Editing a Minibinder Against a DUF3168 Protein

The target is a DUF3168 domain-containing protein from Gammaproteobacteria, possibly one domain of it: MIEADLRTALLASAAVTALVEQRVAAGVLPEGEVRPYITYALVAGQRLGSLSSSGATRQARMQLNCFSANYGQAKAIAEAAQEALEASALFEAVFNGDQDTYDPTAKLHGVILDYSLWQSPA

The site combines alanine-rich helical surface with polar and charged residues on nearby helices, loops and strands.

Our first baseline is an 80-residue minibinder: PRRAVLSVLSETEAELDRGSTRRFDELAEQIKQIFREIDEAGDEEPVPASVTYLLAALVAALQAGDQRAARRLVEQLRQQ

In silico complex, binder last:
Amino acid sequence: MIEADLRTALLASAAVTALVEQRVAAGVLPEGEVRPYITYALVAGQRLGSLSSSGATRQARMQLNCFSANYGQAKAIAEAAQEALEASALFEAVFNGDQDTYDPTAKLHGVILDYSLWQSPA
Amino acid sequence: PRRAVLSVLSETEAELDRGSTRRFDELAEQIKQIFREIDEAGDEEPVPASVTYLLAALVAALQAGDQRAARRLVEQLRQQ
């Protein structure tokens, strides 16, 4: 599962775990309290379902969200996450773009990372 | 969080000056606690992304027992 490989790649990074510990989760974390953290999700309509059983290269388009109440920390988490994905042997990671966000009610800074992950057939 | 960063840098320098890595795991945990404090302070005490990233790299060096990398990272952090 490419989502599990993504989580594995992030948690293998000492820089990522220094910043967010084990707080790397699919979808959303429970409303709440424990920051900083990373979430990730498969973008709907990605190529993963279009790969043939004859061994075509697989692709998943992933969104990562890096959250902190501190702006510089959200940016640093995103940088560490990018390094972790691009260094991993579990897939080929291609950066598609990023976007800063801010939720003024929660006082929460986010950095959204958009990646294409490519895997050779098993 | 600024005072805590300066304190952990001083303690890391002292451990390096003794030629010891015995406190490296403890120092790495202190830095991880600083990351929680940075989040809790929010934008009231801004910390540049470069400082935060260098601190994360220092945790990695401390966990690896890499004295040369730890020294270089402390020096880089002092220049911030």

Every structure and outcome here is computed, and none has been checked by experiment.

Problem. We put lysine in place of Thr52 and glycine in place of Tyr53, in the binder's third helix. Thr52 rests on the target's Gln73 and Ala76, Tyr53 on its Glu79 and Ala80. What happens to affinity?

Solution. Predicted affinity drops sharply, and no reliable binding pose emerges. Lysine may crowd a snug spot, while glycine gives up packing and can destabilize a helix.

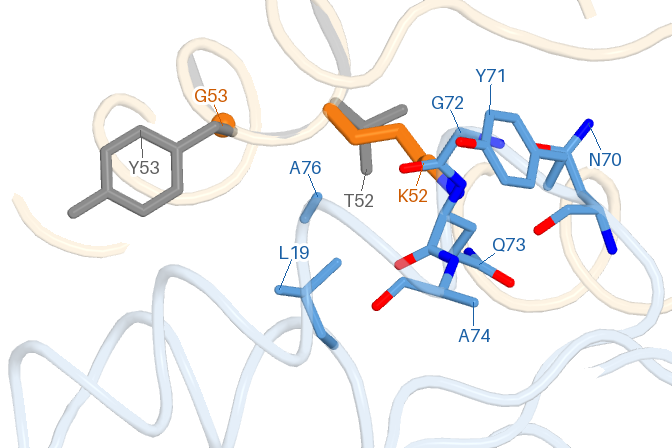
Lys52 and Gly53 overlaid on the earlier pose near the target's Gln73 and Ala76, with old side chains gray, new ones orange and target residues blue. The close-ups each come from a single predicted structure, whose polar contacts are dashed; the text goes by what most predictions agree on, which may be fewer bonds.

Problem. In the second helix, Arg36 grazes the target's Glu21. Asp39 packs on the target's Arg35 and Pro36, salt-bridges that arginine, and hydrogen-bonds to Ser68 and the Ala69 backbone. With glutamine in place of Arg36 and tryptophan in place of Asp39, do we lose affinity?

Solution. Yes, predicted affinity falls. Both newcomers hydrogen-bond to the target's Val34 backbone, and tryptophan packs widely, but this probably cannot replace aspartate's polar network.

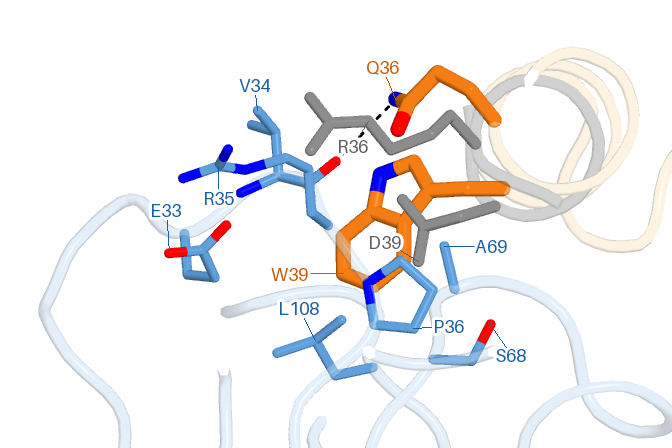
Trp39 and Gln36 near the target's Val34, Arg35 and Ser68.

Problem. Phe35, in the second helix, covers the target's Ala18 and Leu19. Does glutamate in place of Phe35, with methionine in place of Arg36 beside the target's Glu21, improve complementarity?

Solution. No, predicted binding is much worse, with no dependable pose. A charge probably suits that hydrophobic patch poorly, though methionine may contribute.

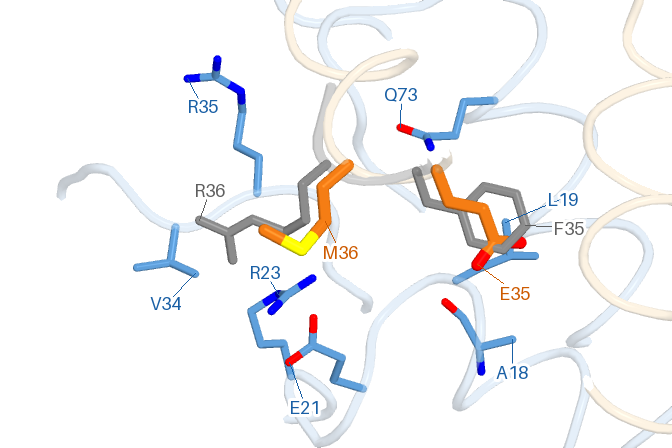
Glu35 and Met36 overlaid on the earlier pose near the target's Ala18, Leu19 and Glu21.

Problem. Take glycine in place of Phe35, over the same patch, and valine in place of third-helix Ala49, which touches the target's Gly72. Does this variant show enhanced affinity?

Solution. No, predicted affinity is diminished. Valine adds the target's Lys75 and Ala76, and the binder's Tyr53 hydrogen-bonds to the target's Glu83. Glycine keeps a backbone hydrogen bond to the target's Gln73, but the lost ring packing likely outweighs these gains.

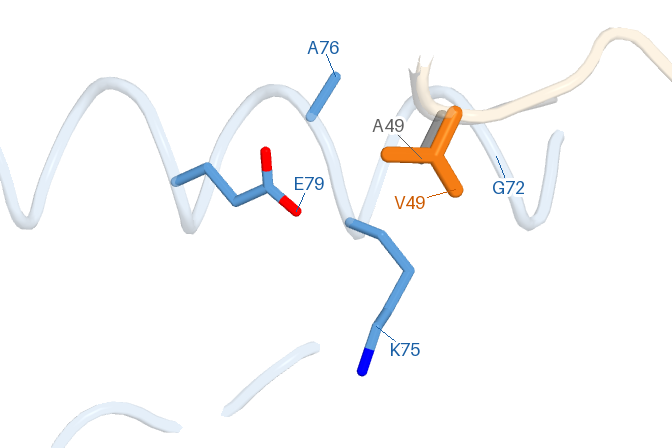
Val49 near the target's Gly72, Lys75 and Ala76.

Problem. Second-helix Ile38 lies against the target's Asn70 and Gln73. What does histidine in place of Ile38, with aspartate in place of Arg36 near the target's Glu21, do to affinity?

Solution. It lowers predicted affinity greatly, leaving the pose uncertain. Aspartate may repel the target's Glu21, or the histidine ring may fit badly.

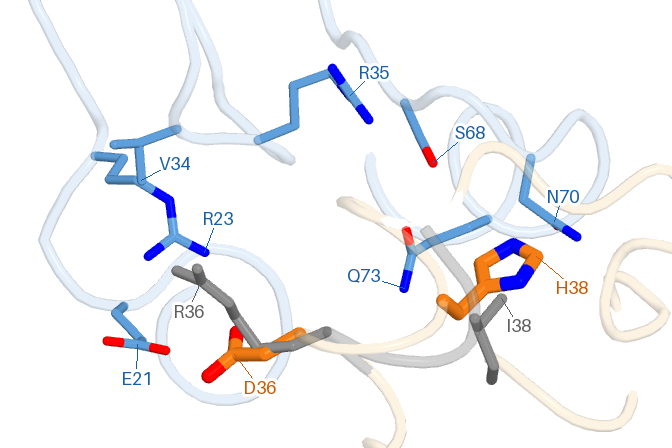
Asp36 and His38 overlaid on the earlier pose near the target's Glu21, Asn70 and Gln73.

Problem. Now try glutamine in place of Ile38, again by the target's Asn70 and Gln73, and arginine in place of third-helix Gln63, which brushes its Ala14. Do we lose affinity?

Solution. No, we gain predicted affinity, and both edits enter the baseline. Gln38 hydrogen-bonds to the target's Gln73, while Arg63 makes no lasting contact. Pairing amides is plausible chemistry, but we cannot credit either edit alone.

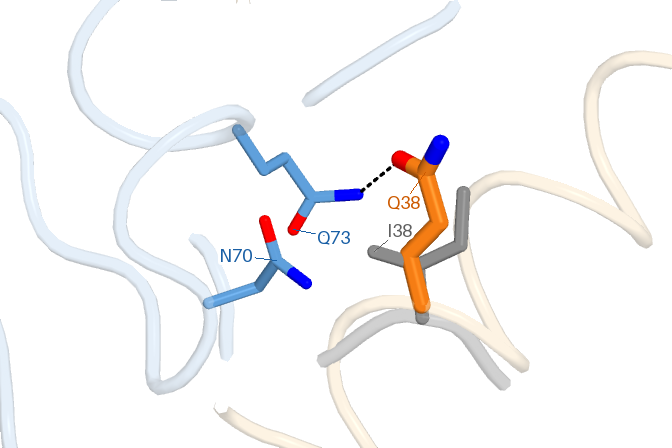
Gln38 near the target's Asn70 and Gln73.

Problem. First-helix Leu6 has no stable target contact, and third-helix Ala57 just reaches the target's Ala15. Do arginine in place of Leu6 and lysine in place of Ala57 improve complementarity?

Solution. Yes, predicted binding improves, and both edits carry forward. Lys57 packs and forms a salt bridge with the target's Glu83, which also hydrogen-bonds to the binder's Tyr53. Charge pairing is the likely reason, although Arg6, still without steady contact, could help indirectly.

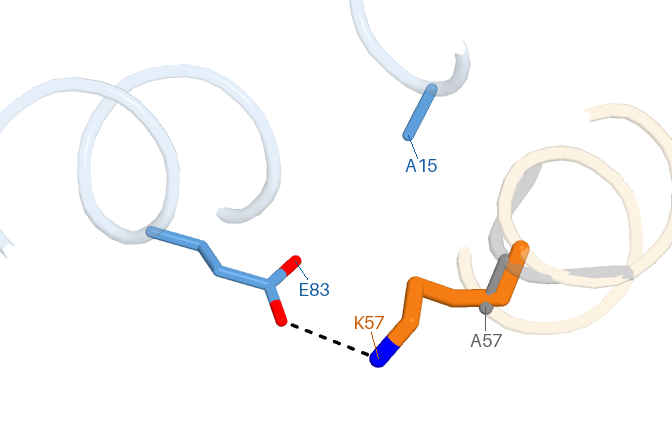
Lys57 near the target's Ala15 and Glu83.

Problem. Second-helix Lys32 skims the target's Ala18 and Glu21, and third-helix Ala60 sits on its Ala14. Do arginine in place of Lys32 and leucine in place of Ala60 enhance affinity?

Solution. No, predicted affinity is greatly diminished. Arginine skims the target's Thr17 and Ala18, and leucine still meets Ala14. These contacts do not explain the loss; crowding by leucine is one guess.

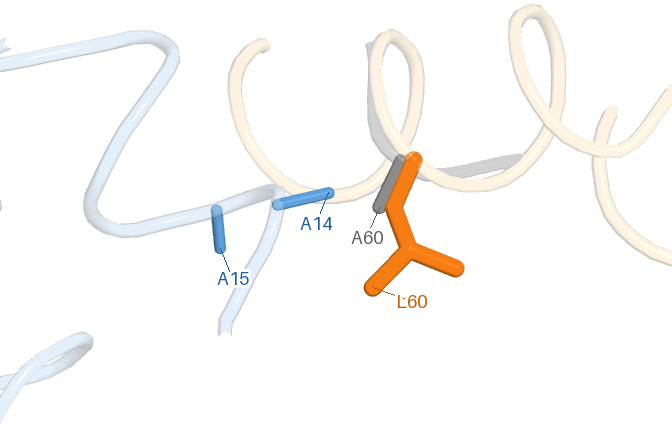
Leu60 near the target's Ala14 and Ala15.

Problem. The binder's loop residue Asp43 hydrogen-bonds to the target's Tyr71 backbone and His109. What does proline in place of Asp43, with glutamate in place of Asp39 at the target's Arg35, do to affinity?

Solution. It lowers predicted affinity. Glu39 preserves aspartate's bonds and adds one to the target's Gln73, whereas Pro43 loses steady contact. The missing loop bonds are the likelier cause.

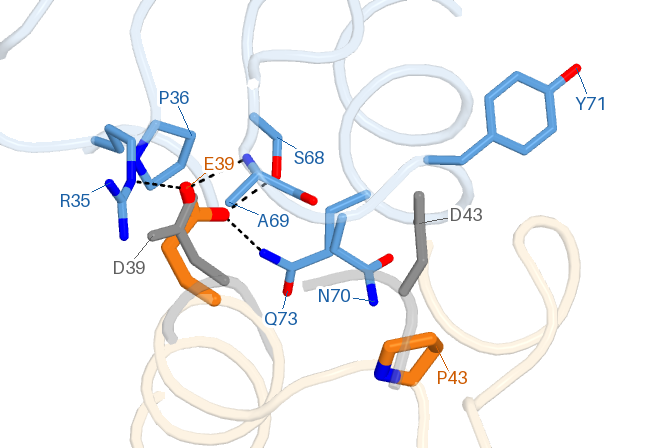
Glu39 and Pro43 near the target's Arg35, Ser68 and Tyr71.

Problem. Gln38 bonds to the target's Gln73, while Tyr53 covers its Ala76, Glu79 and Ala80 and bonds to Glu83. With aspartate in place of Gln38 and tryptophan in place of Tyr53, do we lose affinity?

Solution. Yes, predicted affinity falls. Asp38 bonds to the target's Asn70, and Trp53 packs on Glu83 without a hydrogen bond. The binder's Gly42 and Asp43 lose their bonds to the target's Asn70 and Tyr71 respectively, so a disturbed loop may be responsible.

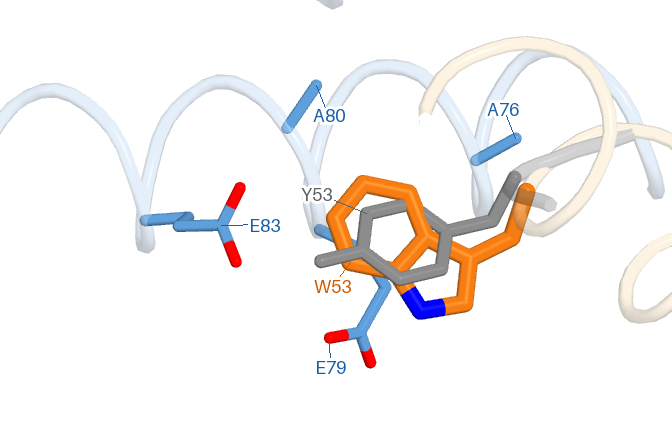
Trp53 near the target's Glu79, Ala80 and Glu83.

Problem. At those same positions, do isoleucine in place of Gln38 and leucine in place of Tyr53 improve complementarity?

Solution. No, predicted binding is essentially unchanged, and the baseline stays. Ile38 packs on the target's Asn70 and Gln73, Leu53 on its Glu79 and Ala80. Packing apparently substitutes for the hydrogen bonds.

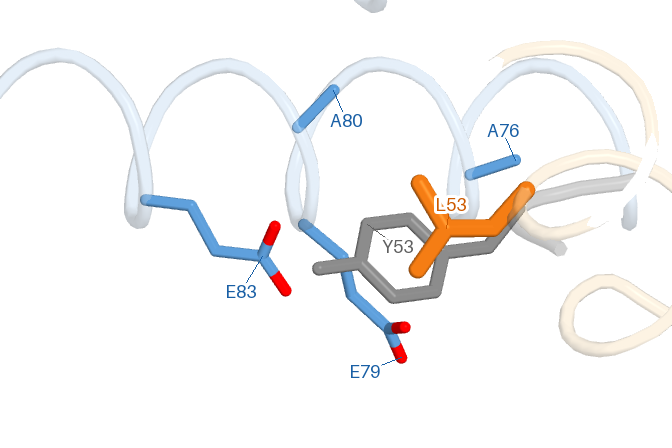
Leu53 near the target's Glu79 and Ala80.

Problem. In the loop, Asp43 holds the target's Tyr71 and His109, and Val47 grazes its Gly72. Do tyrosine in place of Asp43 and isoleucine in place of Val47 enhance affinity?

Solution. No, predicted affinity is much diminished. Tyr43 only brushes the target's His109, and Ile47 has no steady partner. As with proline, losing aspartate's hydrogen bonds probably matters.

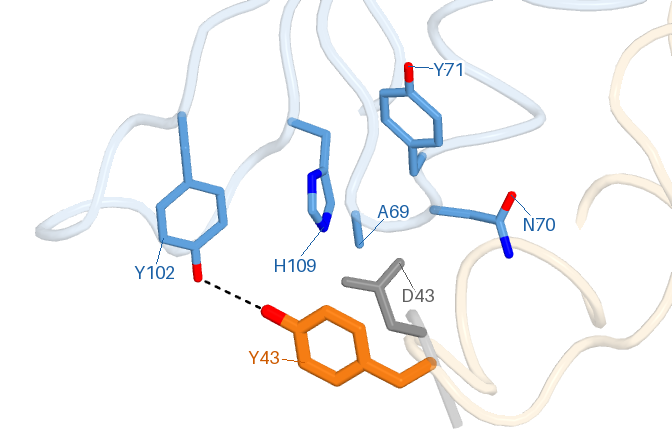
Tyr43 near the target's Tyr71 and His109.

Problem. Tyr53 and Lys57 both engage the target's Glu83. What do threonine in place of Tyr53 and arginine in place of Lys57 do to affinity?

Solution. Nothing meaningful; predicted affinity holds steady, and we keep the baseline. Thr53 hydrogen-bonds to the target's Glu79, and Arg57 salt-bridges Glu79 and Glu83, perhaps offsetting the lost ring.

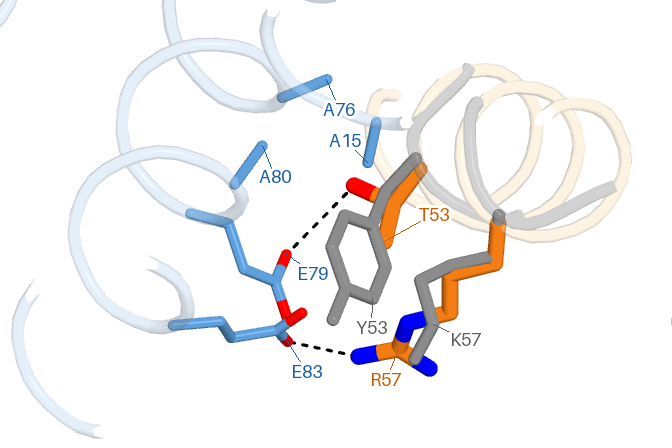
Thr53 and Arg57 near the target's Glu79 and Glu83.

Problem. Third-helix Ala56 nestles against the target's Ala15 and Leu19, and Lys57 pairs with its Glu83. With isoleucine in place of Ala56 and tyrosine in place of Lys57, do we lose affinity?

Solution. Yes, predicted affinity falls steeply. Ile56 touches more target surface, but the binder's Phe35 and Tyr53 lose packing, suggesting that bulk wedges the helices apart. Tyr57 also trades the salt bridge for a hydrogen bond.

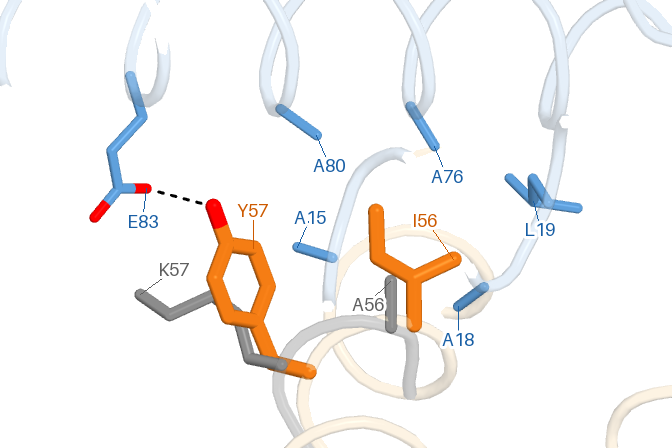
Ile56 and Tyr57 near the target's Ala15, Leu19 and Glu83.

Problem. Lys32 lightly touches the target's Ala18 and Glu21, and Val47 its Gly72. Do glutamate in place of Lys32 and alanine in place of Val47 improve complementarity?

Solution. No, predicted binding is about the same, so neither is kept. Glu32 packs on the target's Ala18, and Ala47 grazes its Asn70 and Gly72. Both positions seem peripheral.

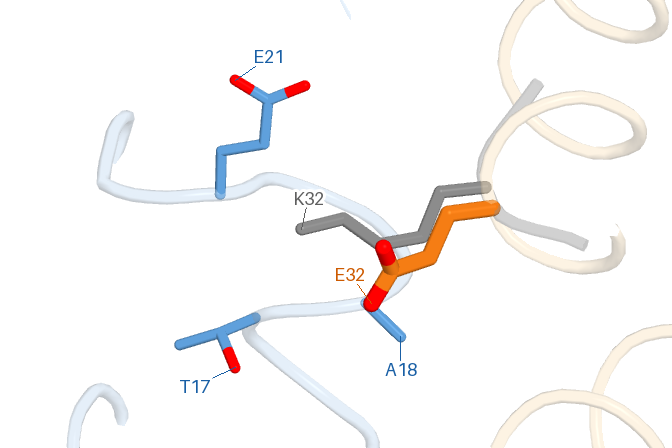
Glu32 near the target's Ala18 and Glu21.

Problem. Asp39 pairs with the target's Arg35, and Ala56 meets its Ala15 and Leu19. Do threonine in place of Asp39 and glutamate in place of Ala56 enhance affinity?

Solution. No, predicted affinity is far lower, and no convincing pose forms. Removing a salt bridge or burying a charge against hydrophobic residues could each account for this.

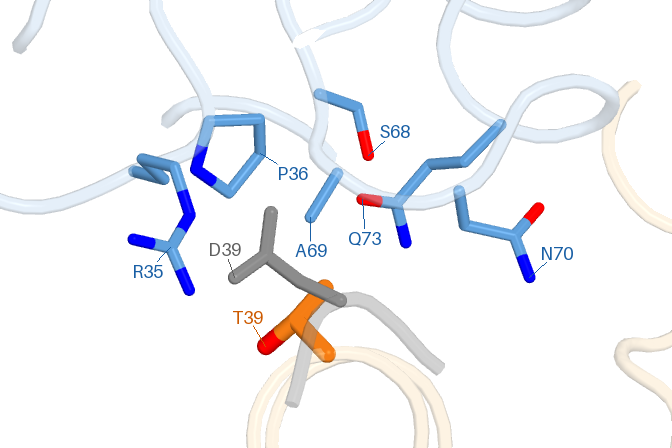
Thr39 overlaid on the earlier pose near the target's Arg35 and Ser68.

Problem. Lys32 brushes the target's Ala18, and third-helix Val59 packs on it. What do methionine in place of Lys32 and threonine in place of Val59 do to affinity?

Solution. Predicted affinity holds steady, as does the baseline. Both still meet the target's Ala18, and methionine packs on its Glu21. Threonine probably passes because it resembles valine in shape.

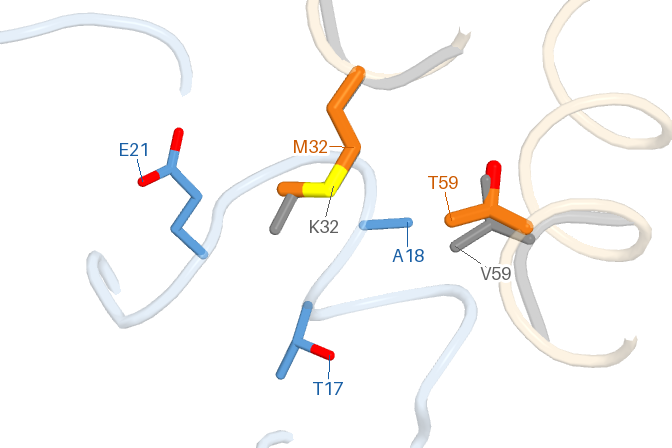
Met32 and Thr59 near the target's Ala18 and Glu21.

Problem. Gln38 bonds to the target's Gln73, while loop residue Glu44 has no steady partner. With isoleucine in place of Gln38 and aspartate in place of Glu44, do we lose affinity?

Solution. No, predicted affinity is maintained, and the baseline stands. Ile38 again packs on the target's Asn70 and Gln73, and Asp44 stays unengaged. This casts doubt on glutamine as the source of the earlier gain.

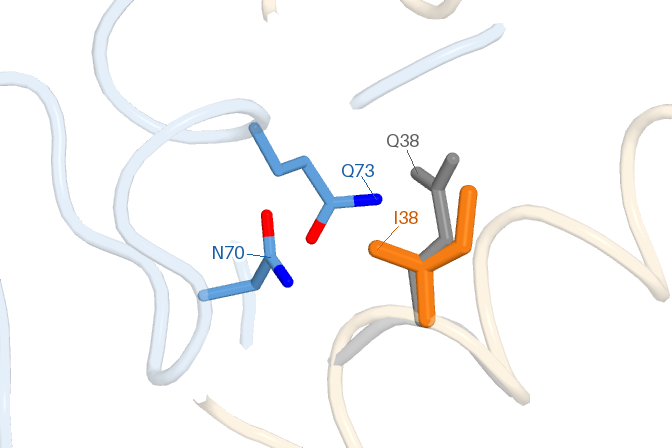
Ile38 near the target's Asn70 and Gln73.

The best design carries Arg6, Gln38, Lys57 and Arg63, and is predicted to bind far better than the start: PRRAVRSVLSETEAELDRGSTRRFDELAEQIKQIFREQDEAGDEEPVPASVTYLLAKLVAALRAGDQRAARRLVEQLRQQ

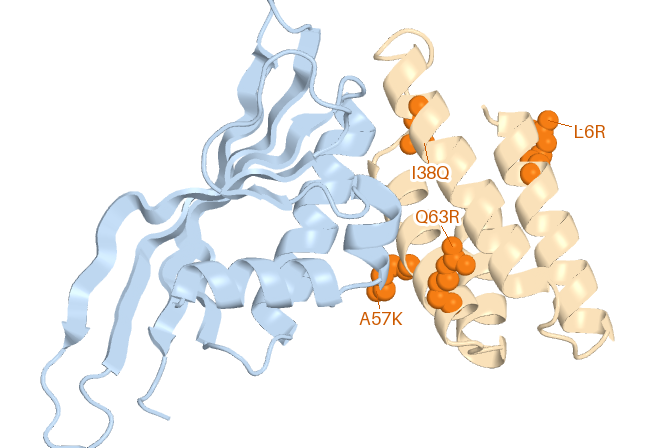
The final complex, with the target pale blue, the binder pale orange and changed side chains as orange spheres.

What does this target want? Since edits came in pairs, the lessons are inferences. The predictions favor phenylalanine at binder position 35 over the target's Ala18 and Leu19, and compact residues at 52, 56 and 60 against its helices. They favor a carboxylate at 39 for the target's Arg35 and Ser68, aspartate at 43 for its Tyr71 backbone and His109, and lysine or arginine at 57 for its Glu83.

Binder position 38 accepts glutamine or isoleucine, and 53 accepts tyrosine, leucine or, alongside Arg57, threonine. The predictions discourage charges on the hydrophobic patch, bulk where alanines meet, glycine at packing positions, and giving up either acidic anchor.